The target is a DUF1359 domain-containing protein from Ligilactobacillus, possibly one domain of a longer chain. Its binding site is a mostly helical surface where methionines, leucines and other nonpolar residues lie among charged side chains.

Target sequence: MKMEIEMQERLEICKGKIAELETKLKKDMKRMNRVIESDRGLFNLAHLRSMSLHVHDVCVDLEHWYLMLDVLEHITEEVDDNEDQQ

The starting design was a 69-residue minibinder: SSLGKELRQIPQNYISPLLDQYLEEAIKAGGSPEEHAKRIKITEKLKKKVKEIFEEMNEAEEAEEAAAQ

In silico complex, binder last:
Amino acid sequence: MKMEIEMQERLEICKGKIAELETKLKKDMKRMNRVIESDRGLFNLAHLRSMSLHVHDVCVDLEHWYLMLDVLEHITEEVDDNEDQQ
Amino acid sequence: SSLGKELRQIPQNYISPLLDQYLEEAIKAGGSPEEHAKRIKITEKLKKKVKEIFEEMNEAEEAEEAAAQ
């Protein structure tokens, strides 16, 4: 009982972090795309690479939470399946 | 030069190679084959998501311009 509630809370926290990071990823990529499409004349690959490194950092964080989600979902499914068999 | 075309391929030119490099370093750090397989799948998921986000933005901008006509 208490373990199932704690695992469900951890699952919801994990999903919330993923949603937050996916929103951040989309926002950061949209900003990068606007800079690419701007008529600045002096835009260069070094600036684009710097922005890409920032997006990469967000992706690394998102990867960690995707891995955590996979772990939590496997634990939750195993508990539910065992109870159904009884 | 055709800078605009090169920049429009950002997932392939800049972000995807960085994600591949991160994956290779994570695998070298160790872990089980099962952990490596999970990391590979998630890396591909991230690369696909990045590509889809750019396509979605381009399609939305084109649709808004067409609707303004």

In that design, helix 1 laid L7, I10, Y14, I15, L18, L19 and Y22 along the target, from M32 and I36 to V60 and H64. Helix 2 contributed the nonpolar I42, L46, V50, I53, F54 and M57, and salt bridges bordered both helices. Each candidate was made from the best design so far and compared with it, and every substitution is in the binder. All structures and effects described here were computed, and none was confirmed by experiment.

## Candidate 1

L46M/M57Y lowered predicted affinity. Binder L46 had nestled among target C59, L62, E63 and Y66, while M57, further along helix 2, lay against target M29, K30 and N33. The variant could not be placed reliably on the target, so its contacts are unknown. A more flexible chain at 46 or a bulky, hydroxyl-bearing ring at 57 may have fitted poorly.

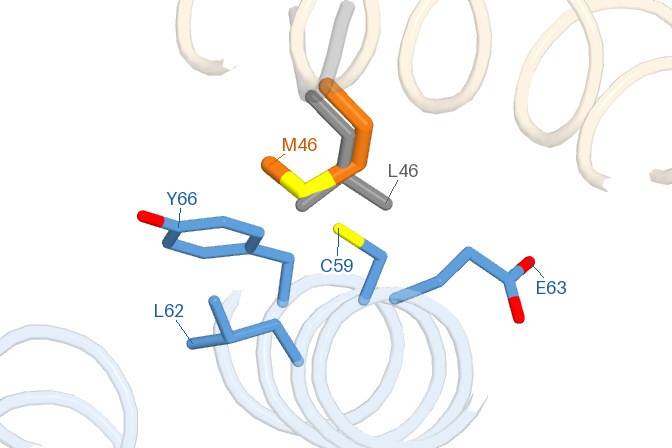
L46M beside target C59, L62, E63 and Y66, with the old side chain gray, the new one orange and target residues blue. Here and below, any dashes link polar atoms that lie close in one sampled model; the text follows the consensus of the predictions, so the two can differ.

## Candidate 2

Predicted affinity fell with I10L/V50I/I53V. Binder I10 had touched target M32, I36 and L48, and binder V50 and I53 had both met target M29. All three positions stayed nonpolar, yet no dependable complex emerged, which suggests that size or branching mattered at one or more of them.

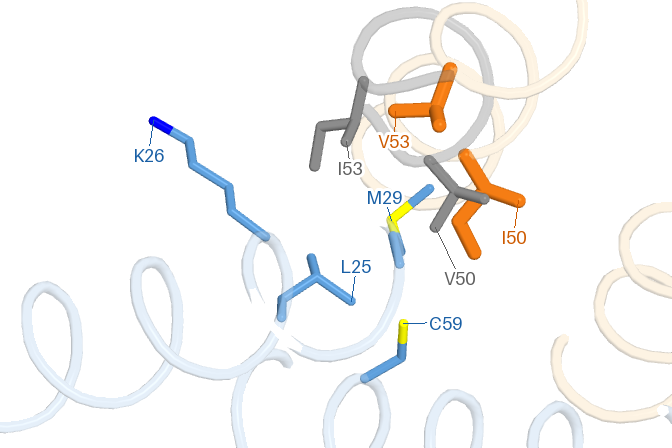
I53V and V50I near target L25, K26, M29 and C59.

## Candidate 3

I42F/V50F was expected to reduce affinity. On helix 2, I42 had rested against target E63, Y66 and L67, and V50 against target M29. Two rigid rings may have needed more room than these compact side chains left, although the variant's placement was too uncertain to show a clash.

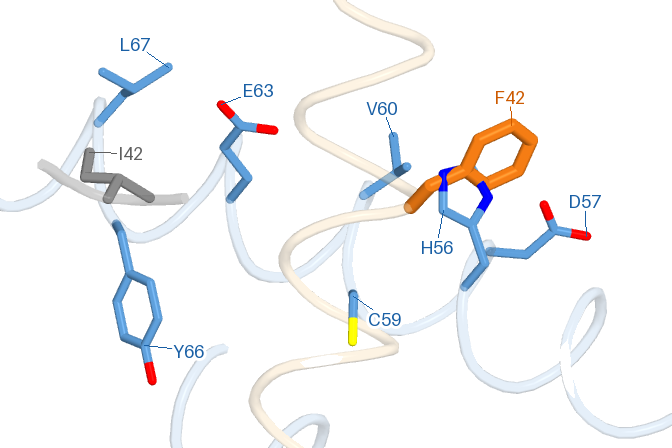
I42F, overlaid on the earlier design's pose, with target residues including E63, Y66 and L67.

## Candidate 4

With K38A/R39N/V50R, predicted affinity dropped. The first two substitutions removed the positive charges that had paired with target D70 and E63, and the third put a charge where valine had met target M29. Either kind of change could be costly, and no trustworthy binding mode was found to tell them apart.

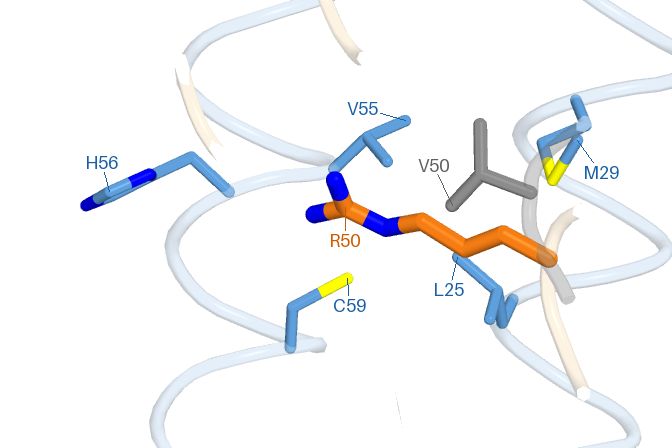
V50R amid target L25, M29, V55, H56 and C59.

## Candidate 5

L19S/L46H reduced predicted affinity. Binder L19 and L46 had converged on target C59 from separate helices, with L19 also touching target H56. A small, polar serine and a polar histidine ring probably covered this patch less well than the leucines, but the new arrangement remained unresolved.

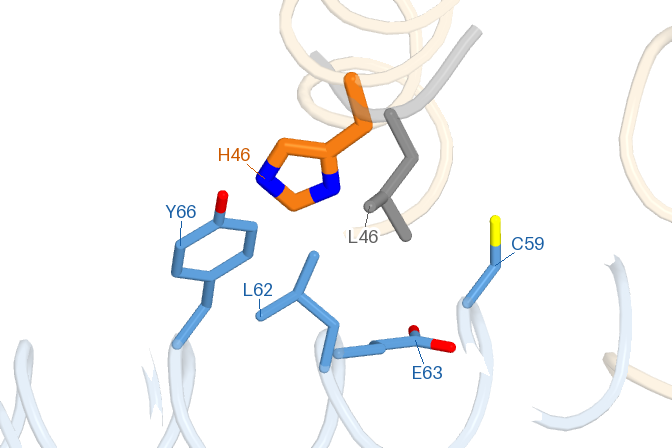
L46H, superimposed on the earlier design's pose, beside target C59, L62, E63 and Y66.

## Candidate 6

Affinity was predicted to fall with L7Q/L18K/L46K. Binder L7 had contacted target I36 and F43, binder L18 had met target L53 and H56, and binder L46 had covered the patch around target L62. The variant had no clear position on the target. Polar and charged groups are costly to withdraw from water, which may explain the decline.

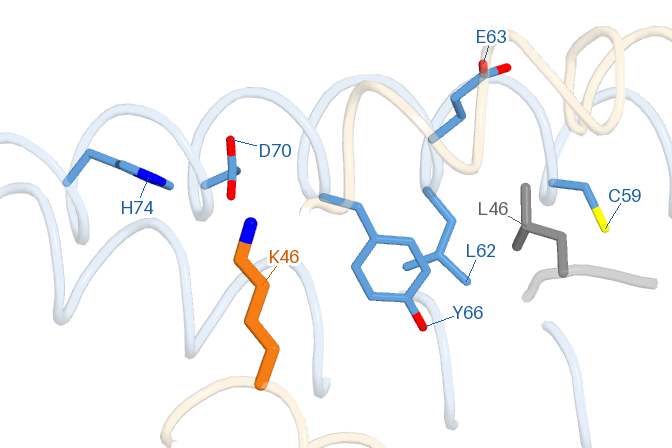
L46K, laid onto the earlier design's pose, with target residues including C59, L62, E63 and Y66.

## Candidate 7

R8F/I15V/L19K, all on helix 1, was expected to reduce affinity. It removed the arginine that paired with target E37, shortened the side chain against target S52 and V55, and introduced a charge where leucine had met target H56 and C59. Without a reliable model of the complex, the individual effects stayed unclear.

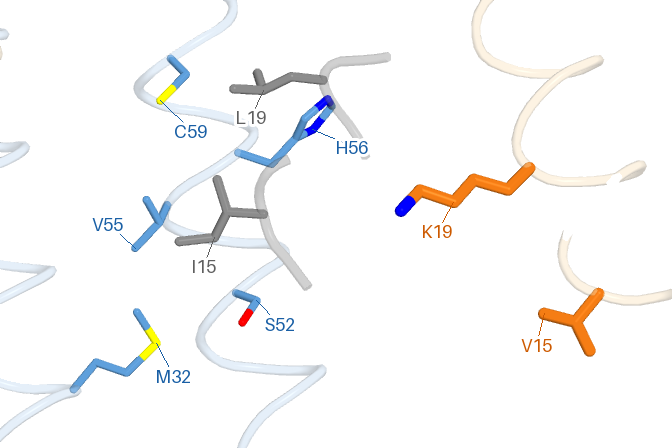
I15V and L19K, placed on the earlier design's pose, near target M32, S52, V55, H56 and C59.

## Candidate 8

K45V/F54I raised predicted affinity sharply. Binder V45 still leaned on target Y66, as the lysine had, while binder I54 kept target M29 but no longer reached M32. Elsewhere, binder L7 and R8 picked up target E37 and N33, and binder I15, L46 and M57 lost some packing. These shifts do not readily explain so large a gain. Both substitutions were carried forward in the best design so far.

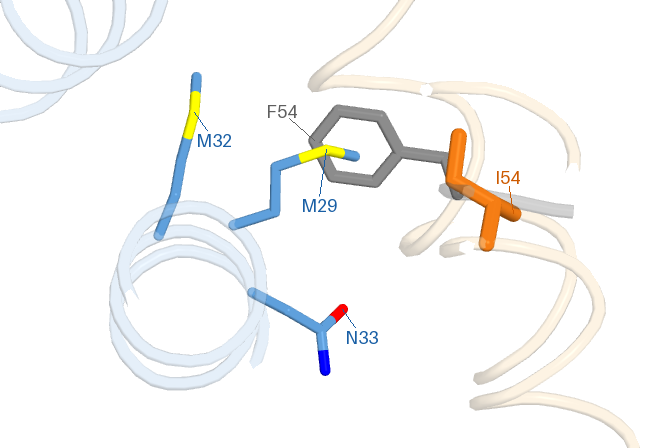
F54I next to target M29, M32 and N33.

## Candidate 9

Predicted affinity fell steeply with P11M/E34M/R39I. Binder M11 added target M29 and N33 to the proline's contacts with M32 and I36, and position 34 made no lasting contact in either form. Binder I39 only grazed target L67, giving up the salt bridge to target E63. The lost charge pair or crowding at position 11 may have outweighed the extra packing.

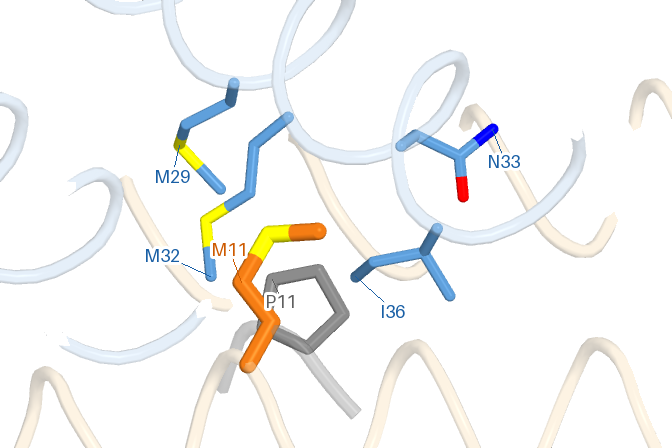
P11M among target M29, M32, N33 and I36.

## Candidate 10

V45R/I54F/M57F was expected to enhance affinity, and it became the best design so far. Binder R45 stayed on target Y66, and the restored F54 regained target M32. Binder F57 touched target M29 as well as the methionine's partners, K30 and N33. Two phenylalanines one helical turn apart plausibly suited these target methionines, whose flexible, sulfur-containing chains pack well against aromatic rings. The share of each substitution is unknown.

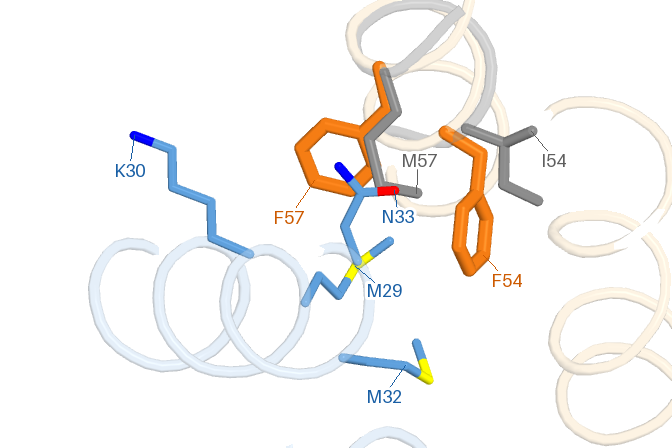
M57F and I54F near target M29, K30, M32 and N33, with the old binder laid onto the new pose.

## Candidate 11

With P11A/K49M, predicted affinity rose. Binder A11 kept target L48 but let go of M32 and I36. Alanine favors helices and has the backbone NH that proline lacks, so it may have steadied helix 1, where Y14 gained contact with target L48. Binder M49 still touched target E22 but lost the lysine's salt bridge to it and the contact with target L25. Binder R45 took over the pairing with E22, perhaps offsetting that loss. This became the best design so far.

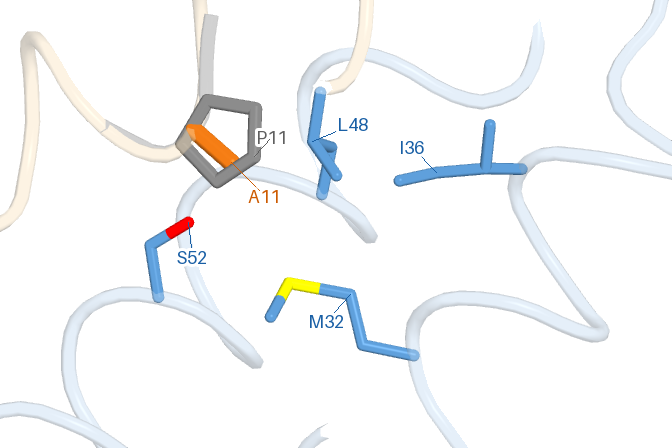
P11A beside target M32, I36, L48 and S52.

## Candidate 12

L18K/F54M left predicted affinity about the same and was not kept. Binder K18 retained target H56 and added L53, presumably through the nonpolar stretch of its side chain. Binder M54 held target M29 but lost M32, which binder A11 now touched. Both positions appeared to allow some variety, unless opposing effects cancelled.

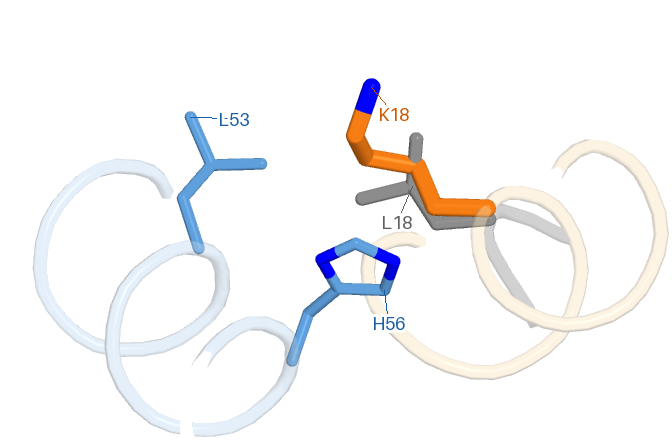
L18K alongside target L53 and H56.

## Candidate 13

Predicted affinity held steady with A11G/Y22R. Binder G11 merely brushed target M32, L48 and S52. Binder R22 kept the tyrosine's packing against target V60 and E63, exchanging a hydrogen bond to target H64 for a salt bridge to E63. One polar interaction may have stood in for the other. Neither substitution was retained.

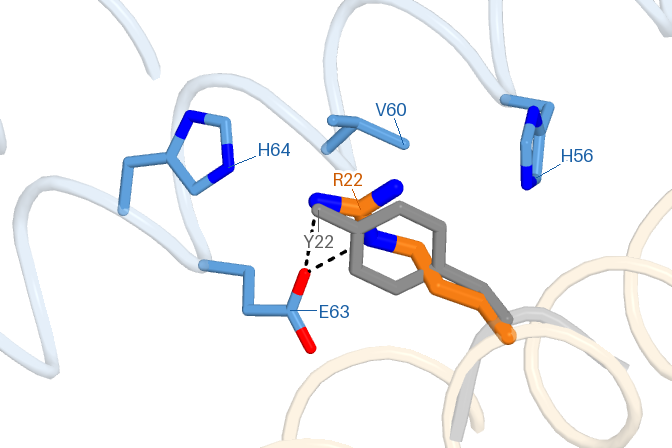
Y22R with target H56, V60, E63 and H64.

## Candidate 14

A11P/Y14K/F57M was expected to reduce affinity greatly. Binder Y14 had spread across target L48, R49 and S52, whereas K14 packed only against S52 and brought its positive charge close to R49. Binder P11 added target M32, and binder M57 touched the same residues as the phenylalanine. Charge repulsion is a plausible cause, though the proline in helix 1 and the missing ring at 57 could also have contributed.

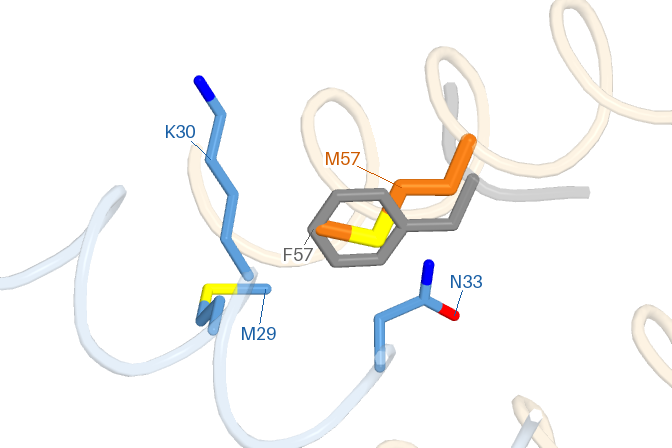
F57M against target M29, K30 and N33.

## Candidate 15

L18M/Y22H made little difference to predicted affinity, so the best design so far stood. Binder M18 kept target H56, made a backbone hydrogen bond with it and reached target L53. Binder H22 stayed on target V60 and hydrogen-bonded to E63 instead of H64. Histidine seemed able to supply the same mix of ring and polar group as tyrosine.

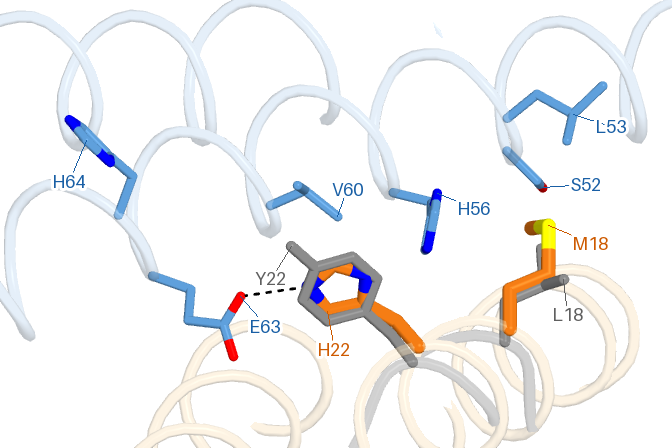
Y22H and L18M near target S52, L53, H56, V60, E63 and H64.

## Candidate 16

R8Q/M49Y lowered predicted affinity. Binder Q8 preserved the hydrogen bond to target N33 but, being neutral, lost the salt bridge to E37. Binder Y49 spread from target E22 onto L25 and K26, while the bridges from binder R45 to target E22 and binder E56 to target K26 disappeared. The added packing apparently did not repay the lost charge pairs.

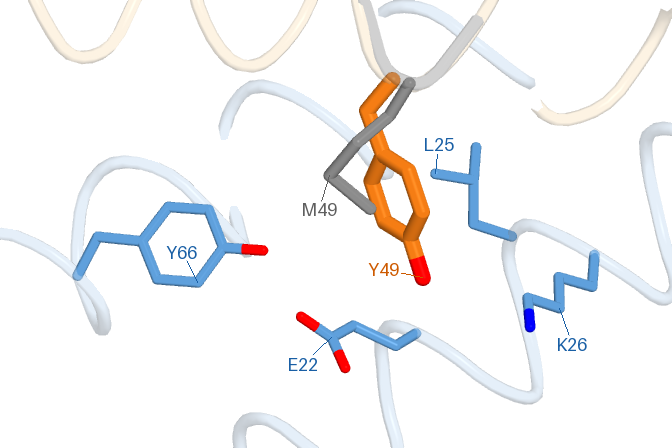
M49Y among target E22, L25, K26 and Y66.

## Candidate 17

Predicted affinity dropped sharply with G4Q/F54L/F57N. Binder Q4 settled against target I36 and E37, where glycine had hardly made contact. However, binder L54 lost target M32, and binder N57 kept only target N33, leaving M29 and K30. Binder I10, L46 and I53 also shed contacts. Replacing both rings, one with a short polar side chain, probably left the methionine patch poorly covered.

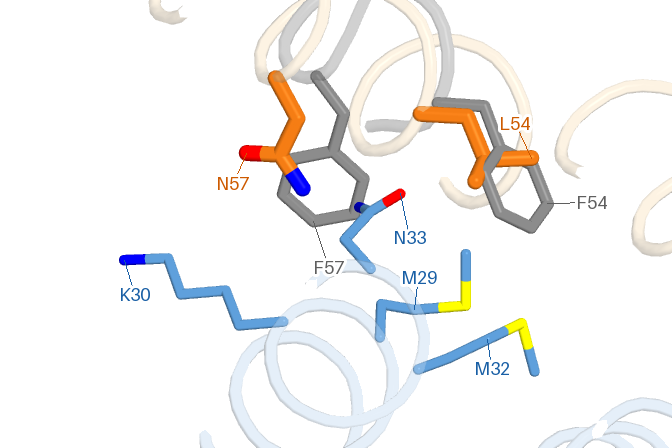
F57N and F54L beside target M29, K30, M32 and N33.

## Candidate 18

Y14Q/V50A/F57S brought a large fall in predicted affinity. It removed the ring that had lain over target L48, R49 and S52 and shrank two side chains that had met target M29. The variant's position on the target was uncertain, but losing nonpolar surface from both helices is a likely explanation.

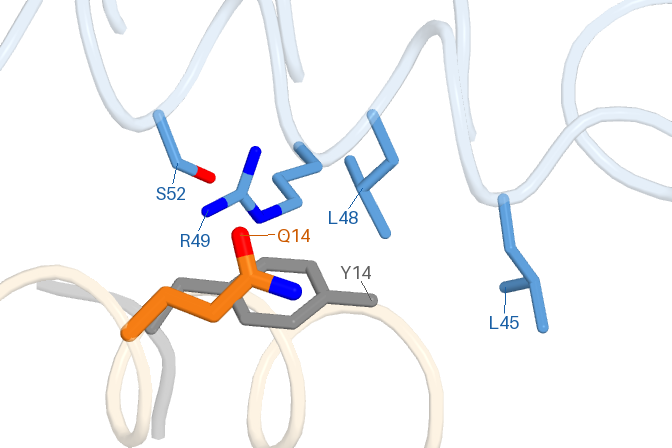
Y14Q near target L45, L48, R49 and S52.

## Candidate 19

With I10V/Y22H, predicted affinity was essentially unchanged, and the pair was not adopted. The shorter binder V10 still reached target L48. Binder H22 again rested on target V60 and hydrogen-bonded to E63, supporting the idea that this position could switch polar partners at little cost.

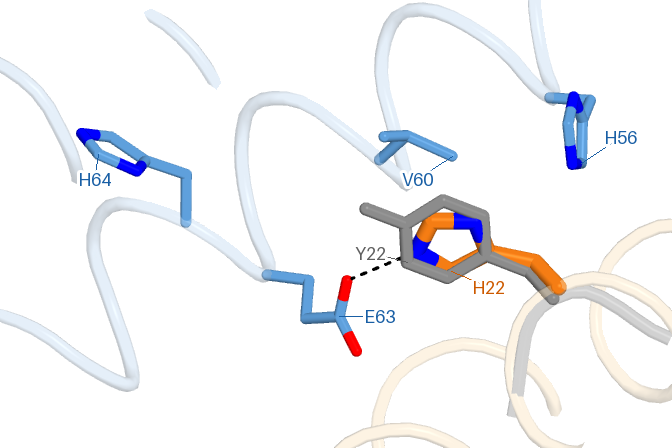
Y22H next to target H56, V60, E63 and H64.

## The resulting design

Candidate 11 was the best design overall, with predicted affinity far above that of the start and a confidently modelled interface. Its net substitutions were P11A/K45R/K49M/M57F.

Final sequence: SSLGKELRQIAQNYISPLLDQYLEEAIKAGGSPEEHAKRIKITERLKKMVKEIFEEFNEAEEAEEAAAQ

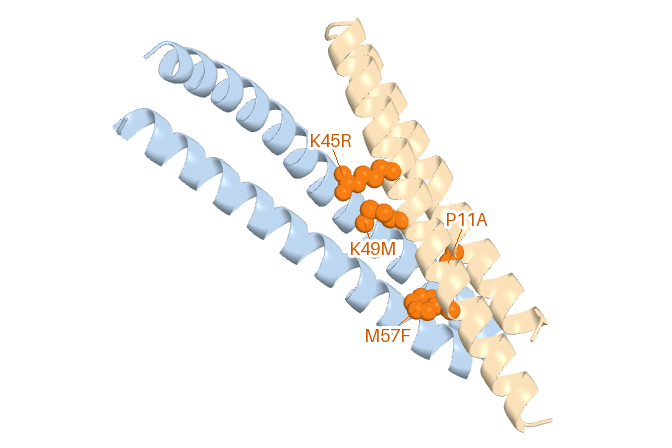
The whole final complex, with the target pale blue, the binder pale orange and side chains that differ from the start as orange spheres.

## What this target wants from a binder

The predictions favored broad nonpolar coverage of target M29 and M32, supplied by binder V50, I53, F54 and F57. Position 54 also accommodated isoleucine or methionine, whereas every candidate with tyrosine, asparagine or serine at 57, or with a replacement for V50, fared worse. Around target C59, L62 and Y66, the results supported keeping binder L19, I42 and L46. Substitutions always came in groups, so these preferences for single positions are inferences.

On helix 1, the predictions favored a small residue at 11, alanine or glycine, and tyrosine at 14 over target L48 and R49. Position 18 accepted leucine, methionine or lysine. Position 22 accepted tyrosine, histidine or arginine, each combining contact with target V60 and a polar link to target E63 or H64.

Around that core, the favored design paired binder R8, K38, R39 and R45 with target E37, D70, E63 and E22, respectively, and binder E56 with target K26. Methionine served at 49 while R45 supplied the nearby charge. The predictions argued against giving up these salt bridges for extra packing, placing a positive charge beside target R49, or putting polar side chains at binder positions 19, 46, 50 and 57.